# Tuning a nanobody against a bacterial four-helix bundle protein

The starting design is a nanobody that sits across a short loop and the neighbouring helices of its target, a bacterial four-helix bundle protein. All structures and binding effects here are computed rather than measured, and may be mistaken.

Target: MKRDIVERTYSLALRIIKFVKTLPKETSVFVLGRQLVASGTSIAANVEEAQGAFSKDDFIYKMQTAFKEALETNLWLRLIFDAKLSDASELKSLLQESTEIKKILASIVKNSKK

Starting nanobody: QVQLVESGGGVVQPGRSLRLSCAASGFTDKIIAMGWYRQAPGKQRELVARIIFVRSTTNYADSVKGRFTISRDNSKNTMYLQMNSLKPEDTAVYYCAAGTIDPGLRLSSYWGQGTQVTVSS

Here is the predicted structure of the unmutated complex.
């Protein structure tokens, strides 16, 4: 079975953890980094929890929660980019991947409600 | 489809142990998670333990943590629940569950018929 979203969200979480270590060591940036790690790892956690769902409603709830965390993660990454807190190529790549994951999660939730 | 057959239930005294088995057959290579639920009379069905196959992640209800252990034998498509230090409040019908995801990322769930566990003196 292909579980691309499971692997992609797990990989994204790891990449976010590593990326946050590269941010400037300032109080406001530290707060943003903590929020980004929290939301970014929560995507993977909720997708993993959904794998253990044994009802449609529980699966949708967990995937919907993962989608909301992806929205938040994308916001934090965008703020870091717009505030020029990093010029790393990894930031642009994370922005692209989080956007794609967001779209996939939205599609999963929509299809699961049918 | 997937078929699940539970076994190992029975009547035991408090403090004793039981081992439940859940044998899966059919399209078992599509299973991504398995778990045990229980339902006592007049109560809602509750999750007892589950295992998510991709990283072998296990989760337990707080009421059984440290007493129950979920495991599986990949070669036999069988999941187990080792229940130690049984208490009267563990009395319930125990159901095996399995989840599959198809190429469209749709969840399908399968349930066994249940096996009775009764803990009384």

Numbering is sequential along each chain, and residues belong to the nanobody unless marked as the target's.

Ala33, Tyr37, Ala97 and Ser109 surround Phe54 in the target's loop. In CDR2, the second binding loop, Arg50 forms a salt bridge with target Glu49, while Arg55 pairs with target Glu7 and Glu48. CDR3 lays hydrophobic side chains against target Phe59 and Ile108.

Each design builds on the current lead, and its mutations carry forward only if it takes over.

## p.Ile32Thr/p.Arg106Gln/p.Ser109Leu

Problem: Ile32 rests against target Gln51, Arg106 grazes target Asn111 and Lys114, and Ser109 hydrogen-bonds to target Phe54's backbone. What do threonine, glutamine and leucine do here?

Solution: This design is predicted to bind much better and becomes the current lead. Thr32 adds a hydrogen bond to target Gln51's backbone, Gln106 has no steady partner, and Leu109 touches target Phe54 without serine's bond. The new bond may anchor CDR1, though no mutation can be credited alone.

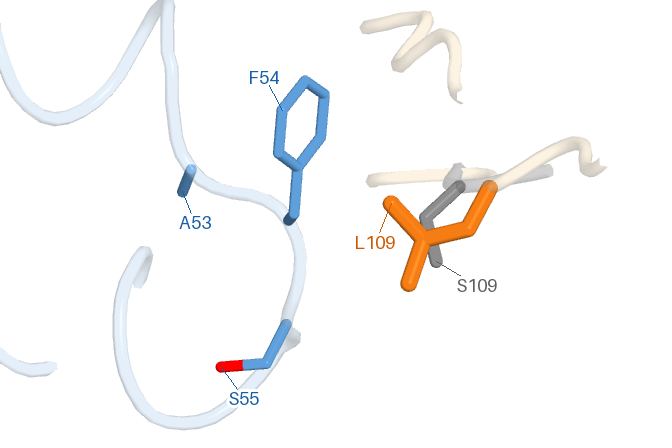
Close-up of p.Ser109Leu, with the old side chain gray, the new one orange, and target Ala53, Phe54 and Ser55 blue. Dashes in these pictures mark polar contacts in a single prediction; the text counts only contacts that most of the models share.

## p.Val54Phe/p.Leu107Ile

Problem: Val54 touches target Val6 and Glu48, and Leu107 meets target Ala53 and Ser55. How do phenylalanine and isoleucine compare?

Solution: The modelled interaction gets weaker. The new ring also reaches target Glu7 and Tyr10, and Ile107 shifts to target Lys56 and Phe59. However, Arg55 loses its salt bridge with target Glu48, which may outweigh the added packing.

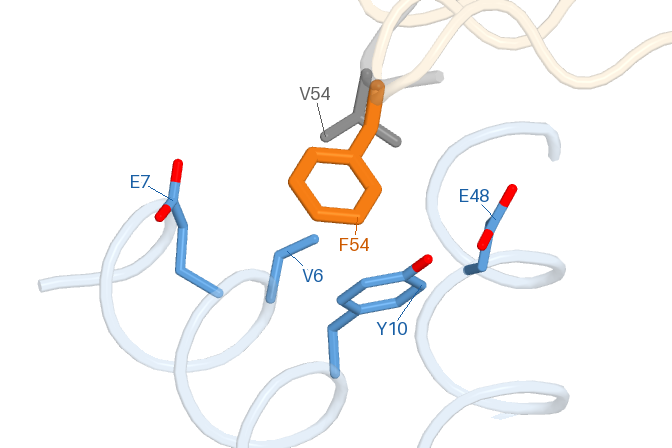
p.Val54Phe beside target Val6, Glu7, Tyr10 and Glu48.

## p.Ile52Tyr

Problem: Ile52 lies against target Gln51 and Gly52. What happens with tyrosine?

Solution: The design is much less likely to bind, by the model, which finds no reliable placement for it. Packing against glycine means approaching the target's backbone closely, probably too closely for a ring.

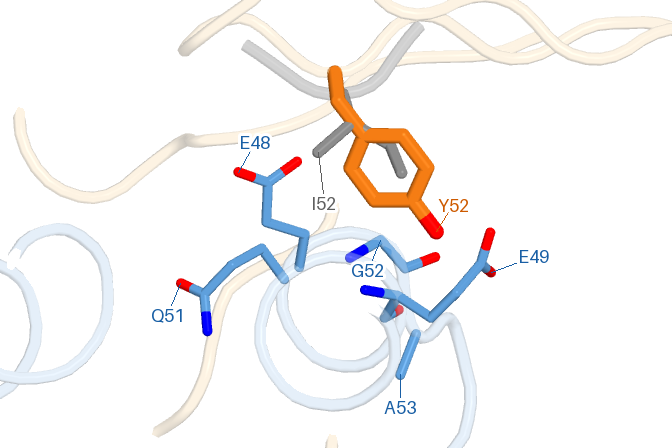
p.Ile52Tyr overlaid on the earlier pose, near target Gln51 and Gly52.

## p.Thr32Val/p.Ala33Ser/p.Leu109Glu

Problem: Thr32 bonds to target Gln51, while Ala33 and Leu109 flank target Phe54. What follows from valine, serine and glutamate?

Solution: This is expected to be a much weaker binder. Val32 cannot hydrogen-bond through its side chain; Ser33 takes up the bond to target Gln51 but leaves target Gly52 and Phe54. Glu109 puts a charge against that nonpolar ring, plausibly a further cost.

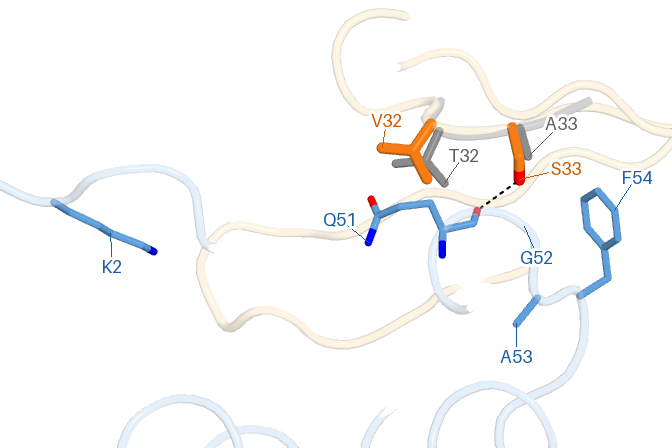
p.Thr32Val/p.Ala33Ser beside target Gln51, Gly52 and Phe54.

## p.Thr32Val/p.Phe53Leu/p.Leu107Tyr

Problem: Thr32 bonds to target Gln51, Phe53 has no lasting contact, and Leu107 touches target Ala53 and Ser55. How do valine, leucine and tyrosine fare?

Solution: Predicted binding is far worse, with no dependable structure. The missing threonine hydroxyl and the extra bulk at position 107 are both possible causes.

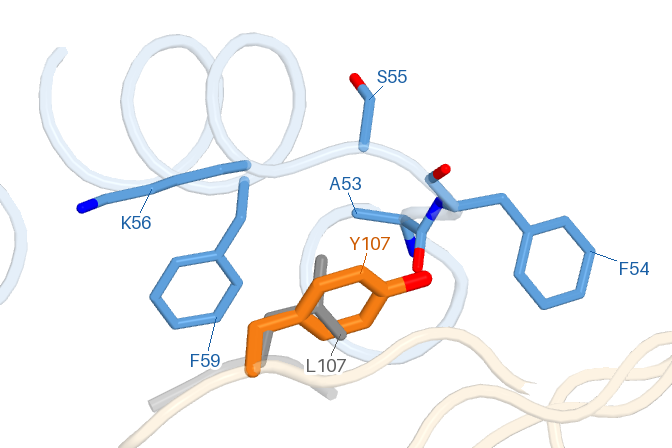
p.Leu107Tyr overlaid on the earlier pose, near target Ala53, Ser55 and Phe59.

## p.Arg55Gln/p.Leu107Tyr

Problem: Arg55 pairs with target Glu7 and Glu48 and leans on target Tyr10, while Leu107 borders the target's loop. What do glutamine and tyrosine change?

Solution: The modelled interaction gets much weaker, and its geometry is uncertain. Neutral glutamine cannot form salt bridges, although Tyr107, shared with the previous design, may also be responsible.

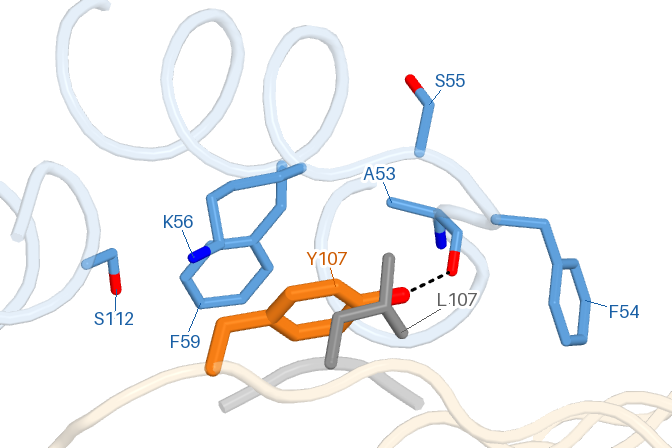
p.Leu107Tyr beside target Ala53, Ser55, Lys56 and Phe59.

## p.Thr32Asn/p.Val54His/p.Ile101Ser

Problem: Thr32 bonds to target Gln51, Val54 meets target Val6 and Glu48, and Ile101 touches target Lys2, Gln51 and Phe59. What if all three become more polar?

Solution: The design is predicted to bind much worse and cannot be placed with confidence. Giving up hydrophobic packing at positions 54 and 101 is one plausible explanation.

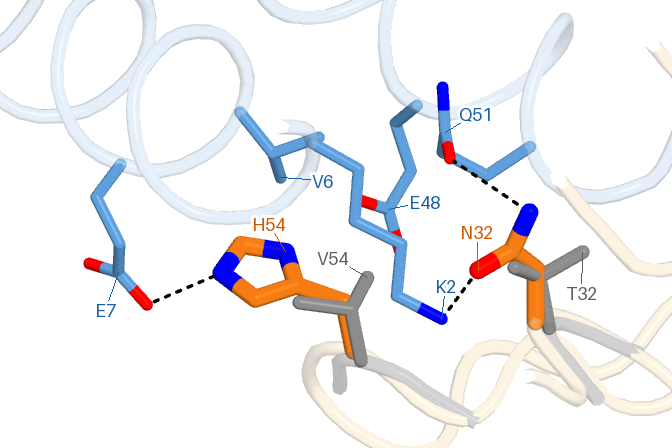
p.Thr32Asn/p.Val54His beside target Val6, Glu48 and Gln51.

## p.Arg50Tyr

Problem: Arg50 pairs with target Glu49, bonds to target Gly52's backbone and lies against target Phe54. How does tyrosine compare?

Solution: A weaker binder is expected. Tyr50 still meets target Phe54, but the salt bridge and hydrogen bond disappear. This suggests that arginine's charged tip supplies something packing alone does not.

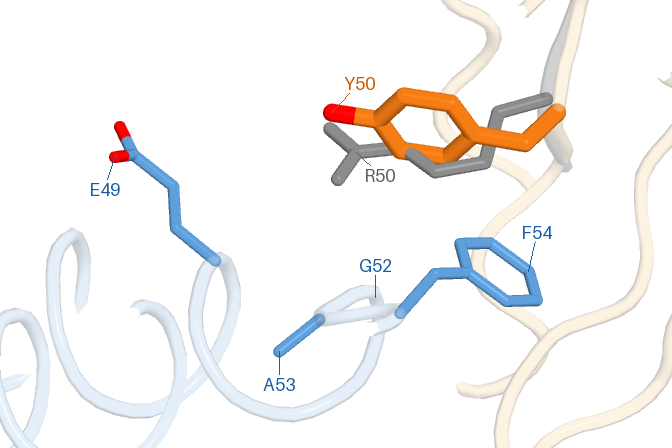
p.Arg50Tyr beside target Glu49, Gly52 and Phe54.

## p.Ala33Ile/p.Leu109Trp

Problem: Ala33 touches target Gly52 and, like Leu109, target Phe54. What do larger hydrophobic residues do?

Solution: Binding becomes far less likely, by the model, and no clear arrangement emerges. Isoleucine and tryptophan may fill space that the target's ring needs.

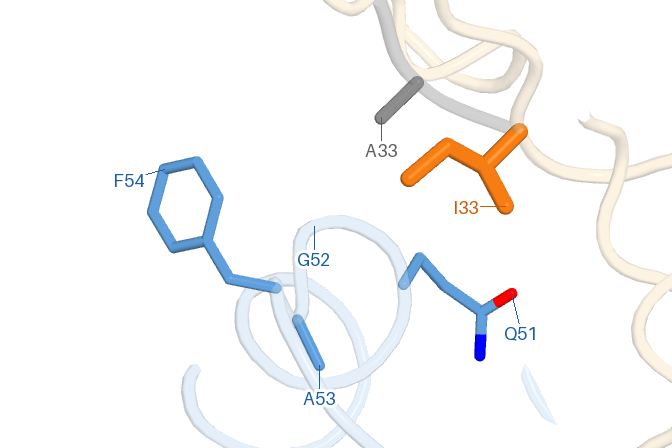
p.Ala33Ile beside target Gly52, Ala53 and Phe54.

## p.Gly35Ile/p.Arg55Ile/p.Ala98Trp

Problem: Gly35 and Ala98 only brush target Phe54, while Arg55 pairs with target Glu7 and Glu48. What comes of two isoleucines and a tryptophan?

Solution: This is expected to be a far weaker binder, with no trustworthy pose. Crowding near target Phe54, the lost positive charge, or both could account for it.

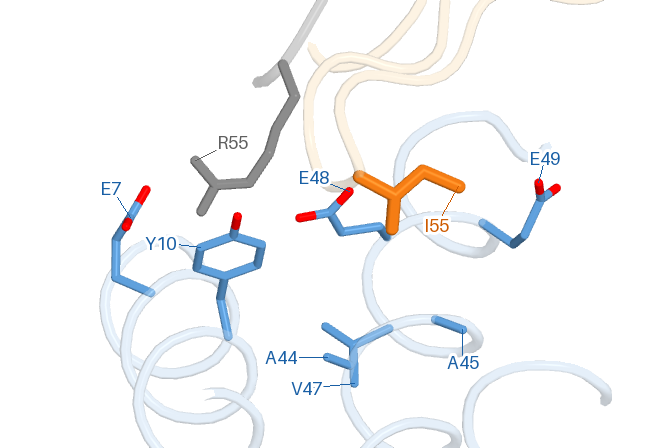
p.Arg55Ile overlaid on the earlier pose, near target Glu7, Tyr10 and Glu48.

## p.Leu105Gly

Problem: Leu105, in CDR3, rests on target Lys2 and Ile108. What happens without its side chain?

Solution: The modelled interaction gets stronger, making this the current lead. Gly105 only skims target Phe59, Ile108 and Ser112, while Ala97 regains the contact with target Phe54 that it has in the starting design. The contacts do not fully explain the gain; glycine may let CDR3 settle more comfortably.

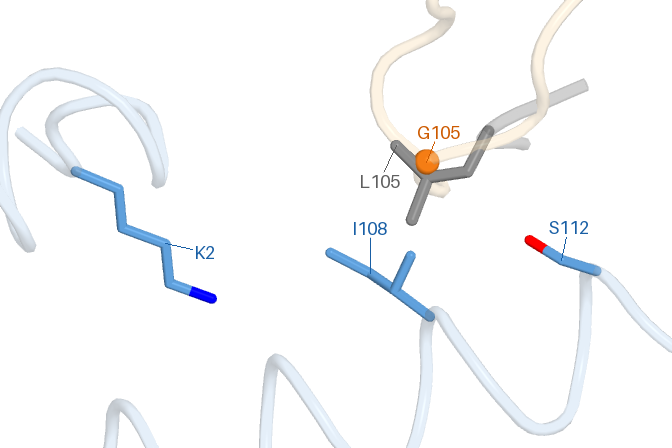
p.Leu105Gly beside target Lys2, Ile108 and Ser112.

## p.Gly35Pro/p.Arg50Lys/p.Gly99Glu

Problem: Gly35 and Gly99 graze target Phe54, and Arg50 engages target Glu49, Gly52 and Phe54. How do proline, lysine and glutamate fare?

Solution: The design is predicted to bind far worse, and its position is unresolved. Lysine keeps the charge but lacks arginine's broad hydrogen-bonding tip, and replacing the glycines may strain the backbone.

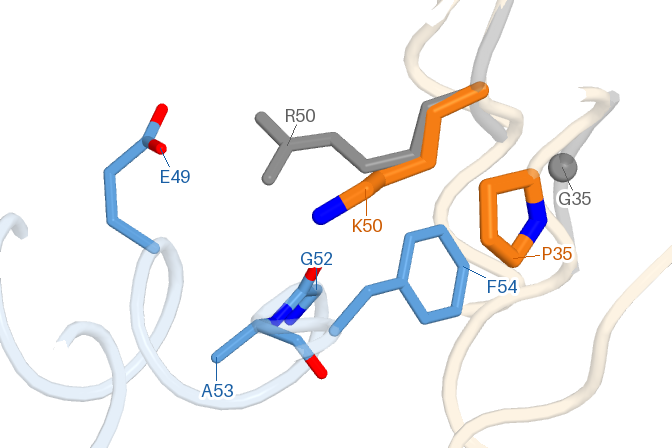
p.Gly35Pro/p.Arg50Lys overlaid on the earlier pose, near target Glu49, Gly52 and Phe54.

## p.Arg55Ile/p.Ala97Met/p.Leu107Asp

Problem: Arg55 now contacts target Tyr10 and Glu48, Ala97 meets target Phe54, and Leu107 touches target Ala53 and Phe59. What do isoleucine, methionine and aspartate bring?

Solution: The model makes binding much less likely and offers no convincing complex. Each mutation could contribute, by removing a salt bridge, crowding target Phe54 or putting charge on a nonpolar patch.

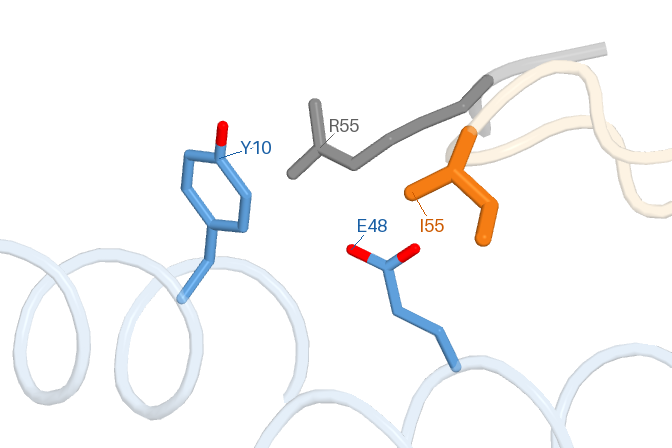
p.Arg55Ile overlaid on the earlier pose, near target Tyr10 and Glu48.

## p.Ala33Ile

Problem: Ala33 sits against target Gly52 and Phe54. What does isoleucine do on its own?

Solution: The modelled interaction gets far weaker, with no reliable pose. This mutation alone is enough, suggesting that there is little room here beyond alanine's methyl group.

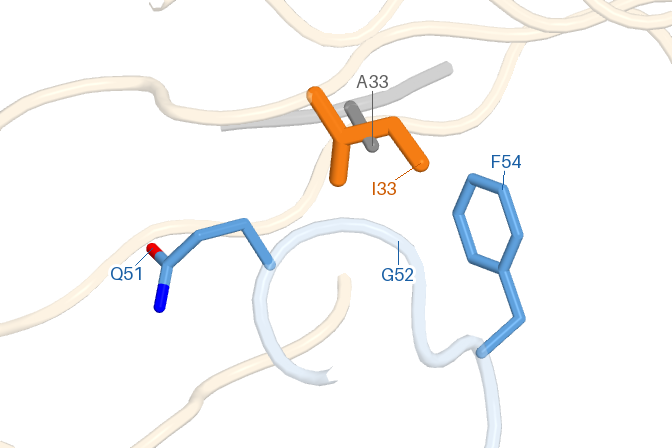
p.Ala33Ile beside target Gln51, Gly52 and Phe54.

## p.Lys30Pro/p.Leu109Ser

Problem: Lys30, in CDR1, has no steady partner, and Leu109 touches target Phe54 and Ser55. What follows from proline and a return to serine?

Solution: This is expected to be a stronger binder and becomes the current lead. Ser109 again bonds to target Phe54's backbone, and Gln106 gains a bond to target Ser112's backbone. Pro30 makes no lasting contact but might stiffen CDR1. The two mutations' contributions cannot be separated.

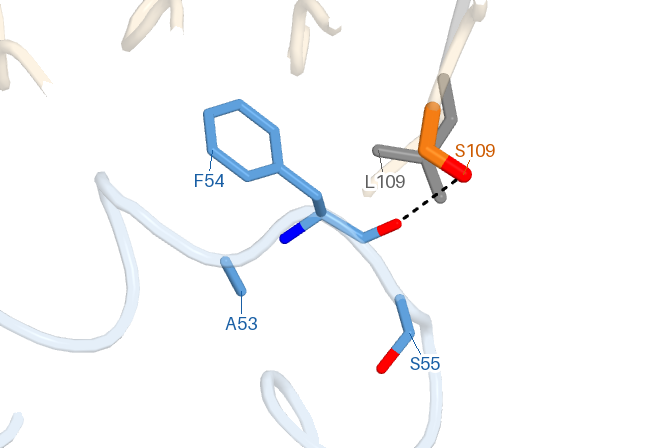
p.Leu109Ser beside target Ala53, Phe54 and Ser55.

## p.Arg50Thr/p.Arg55Lys/p.Leu107Pro

Problem: Arg50 and Arg55 pair with target Glu49 and Glu48 respectively, while Leu107 covers target Ala53, Ser55 and Phe59. How do threonine, lysine and proline compare?

Solution: Much worse binding is predicted, without a credible placement. Threonine cannot keep the salt bridge, lysine may imitate arginine imperfectly, and proline could bend CDR3.

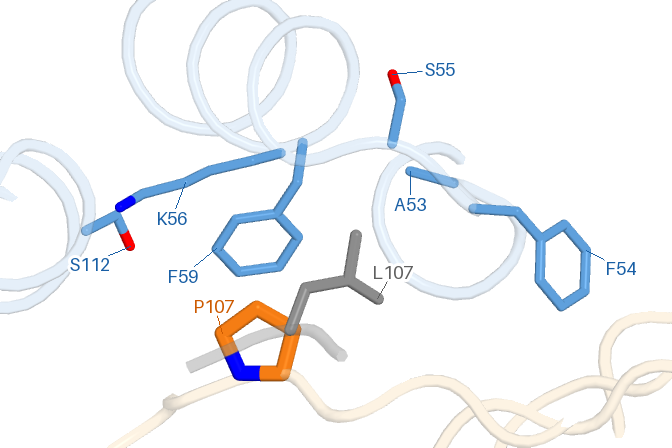
p.Leu107Pro beside target Ala53, Ser55 and Phe59.

## p.Gly35Met/p.Arg50Ser/p.Val54Tyr

Problem: Gly35 brushes target Phe54, Arg50 pairs with target Glu49, and Val54 touches target Val6. What happens with methionine, serine and tyrosine?

Solution: The design is far less likely to bind, by the model, and its contacts are uncertain. Serine lacks arginine's reach and charge, while the two larger residues may obstruct the target.

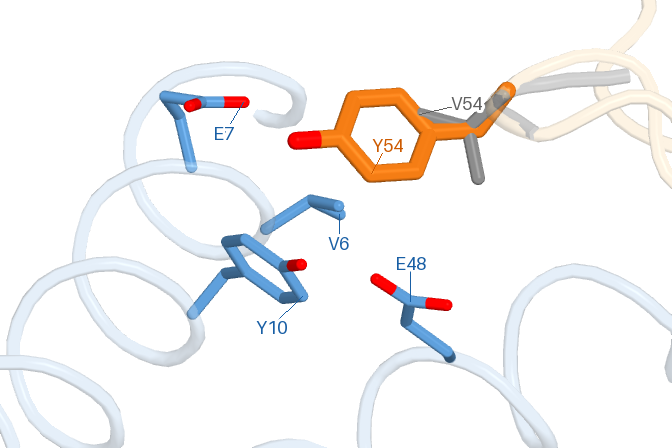
p.Val54Tyr overlaid on the earlier pose, near target Val6, Tyr10 and Glu48.

## p.Gly35Asn/p.Pro103Ile

Problem: Gly35 lightly touches target Phe54, as Pro103 does target Lys2. What do asparagine and isoleucine change?

Solution: The modelled interaction gets much weaker. Asn35 still only grazes target Phe54, and Ile103 has no steady contact. Leu107 and Trp111 now meet that ring, but Ala33 and Arg50 lose it, and the salt bridge to target Glu49 breaks. A side chain at position 35 may displace the target's loop, though it is not tested alone.

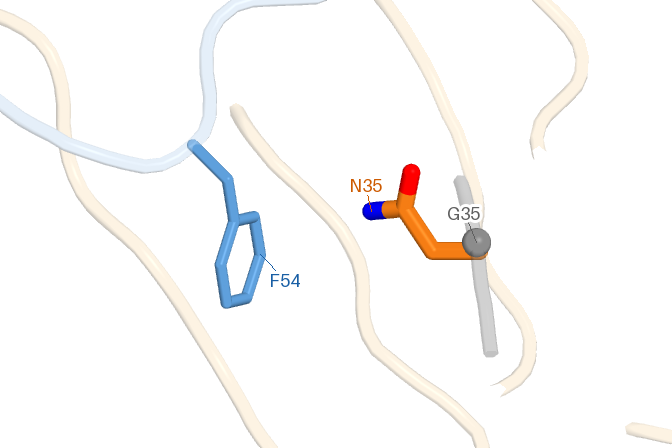
p.Gly35Asn beside target Phe54.

## p.Thr32Asn/p.Gly105Leu

Problem: Thr32 bonds to target Gln51's backbone, and Gly105 skims target Lys2, Phe59 and Ile108. How do asparagine and a return to leucine fare?

Solution: The design is predicted to bind worse. Asn32 bonds to target Gln51, though no longer to its backbone. Leu105 again meets target Lys2 and Ile108, while Gln106 trades its bonds with target Ser112 for one to target Asn111's backbone. This fits the earlier preference for Gly105, but Asn32 may share the cost.

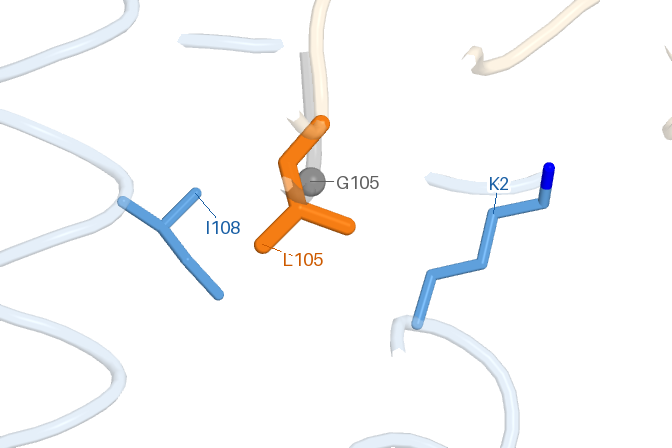
p.Gly105Leu beside target Lys2 and Ile108.

## p.Lys30Pro/p.Ile32Thr/p.Leu105Gly/p.Arg106Gln

The best design overall carries these four mutations, with position 109 back at serine. It is predicted to bind much better than the start, and its interface is modelled with confidence.

Final nanobody: QVQLVESGGGVVQPGRSLRLSCAASGFTDPITAMGWYRQAPGKQRELVARIIFVRSTTNYADSVKGRFTISRDNSKNTMYLQMNSLKPEDTAVYYCAAGTIDPGGQLSSYWGQGTQVTVSS

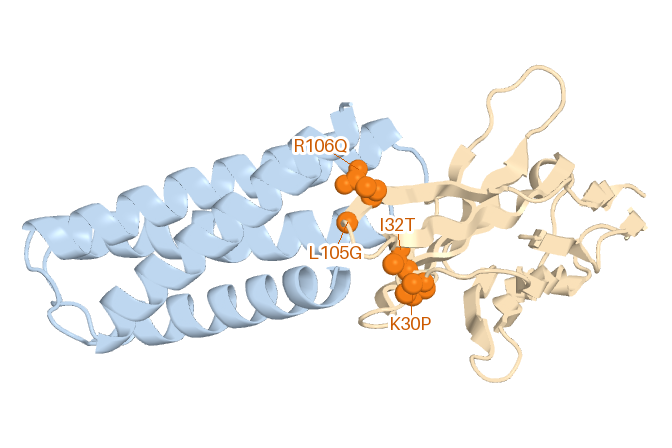
The whole final complex, with the target pale blue, the nanobody pale orange and side chains that differ from the start as orange spheres.

## What this target wants from a binder

The predictions favor a snug pocket for target Phe54, lined by Ala33, Tyr37, Arg50, Ala97 and Ser109, with Gly35 leaving room. Beside it, they favor arginines at positions 50 and 55 for target Glu49 and Glu48.

Around that core, the preferred side chains are aliphatic: Ile52 against target Gln51 and Gly52, Val54 against target Val6, and Ile101 and Leu107 against target Phe59. Polar Thr32, Gln106 and Ser109 hydrogen-bond to the target's backbone, though none is tested alone. At position 105, glycine is favored over leucine despite touching less.

The clearest things to avoid, judging by single mutations in the model, are extra bulk at positions 33 and 52 and the loss of Arg50's polar contacts. Combined mutations also argue, less directly, against filling position 35, replacing Arg55, or placing acidic side chains against target Phe54 and Phe59.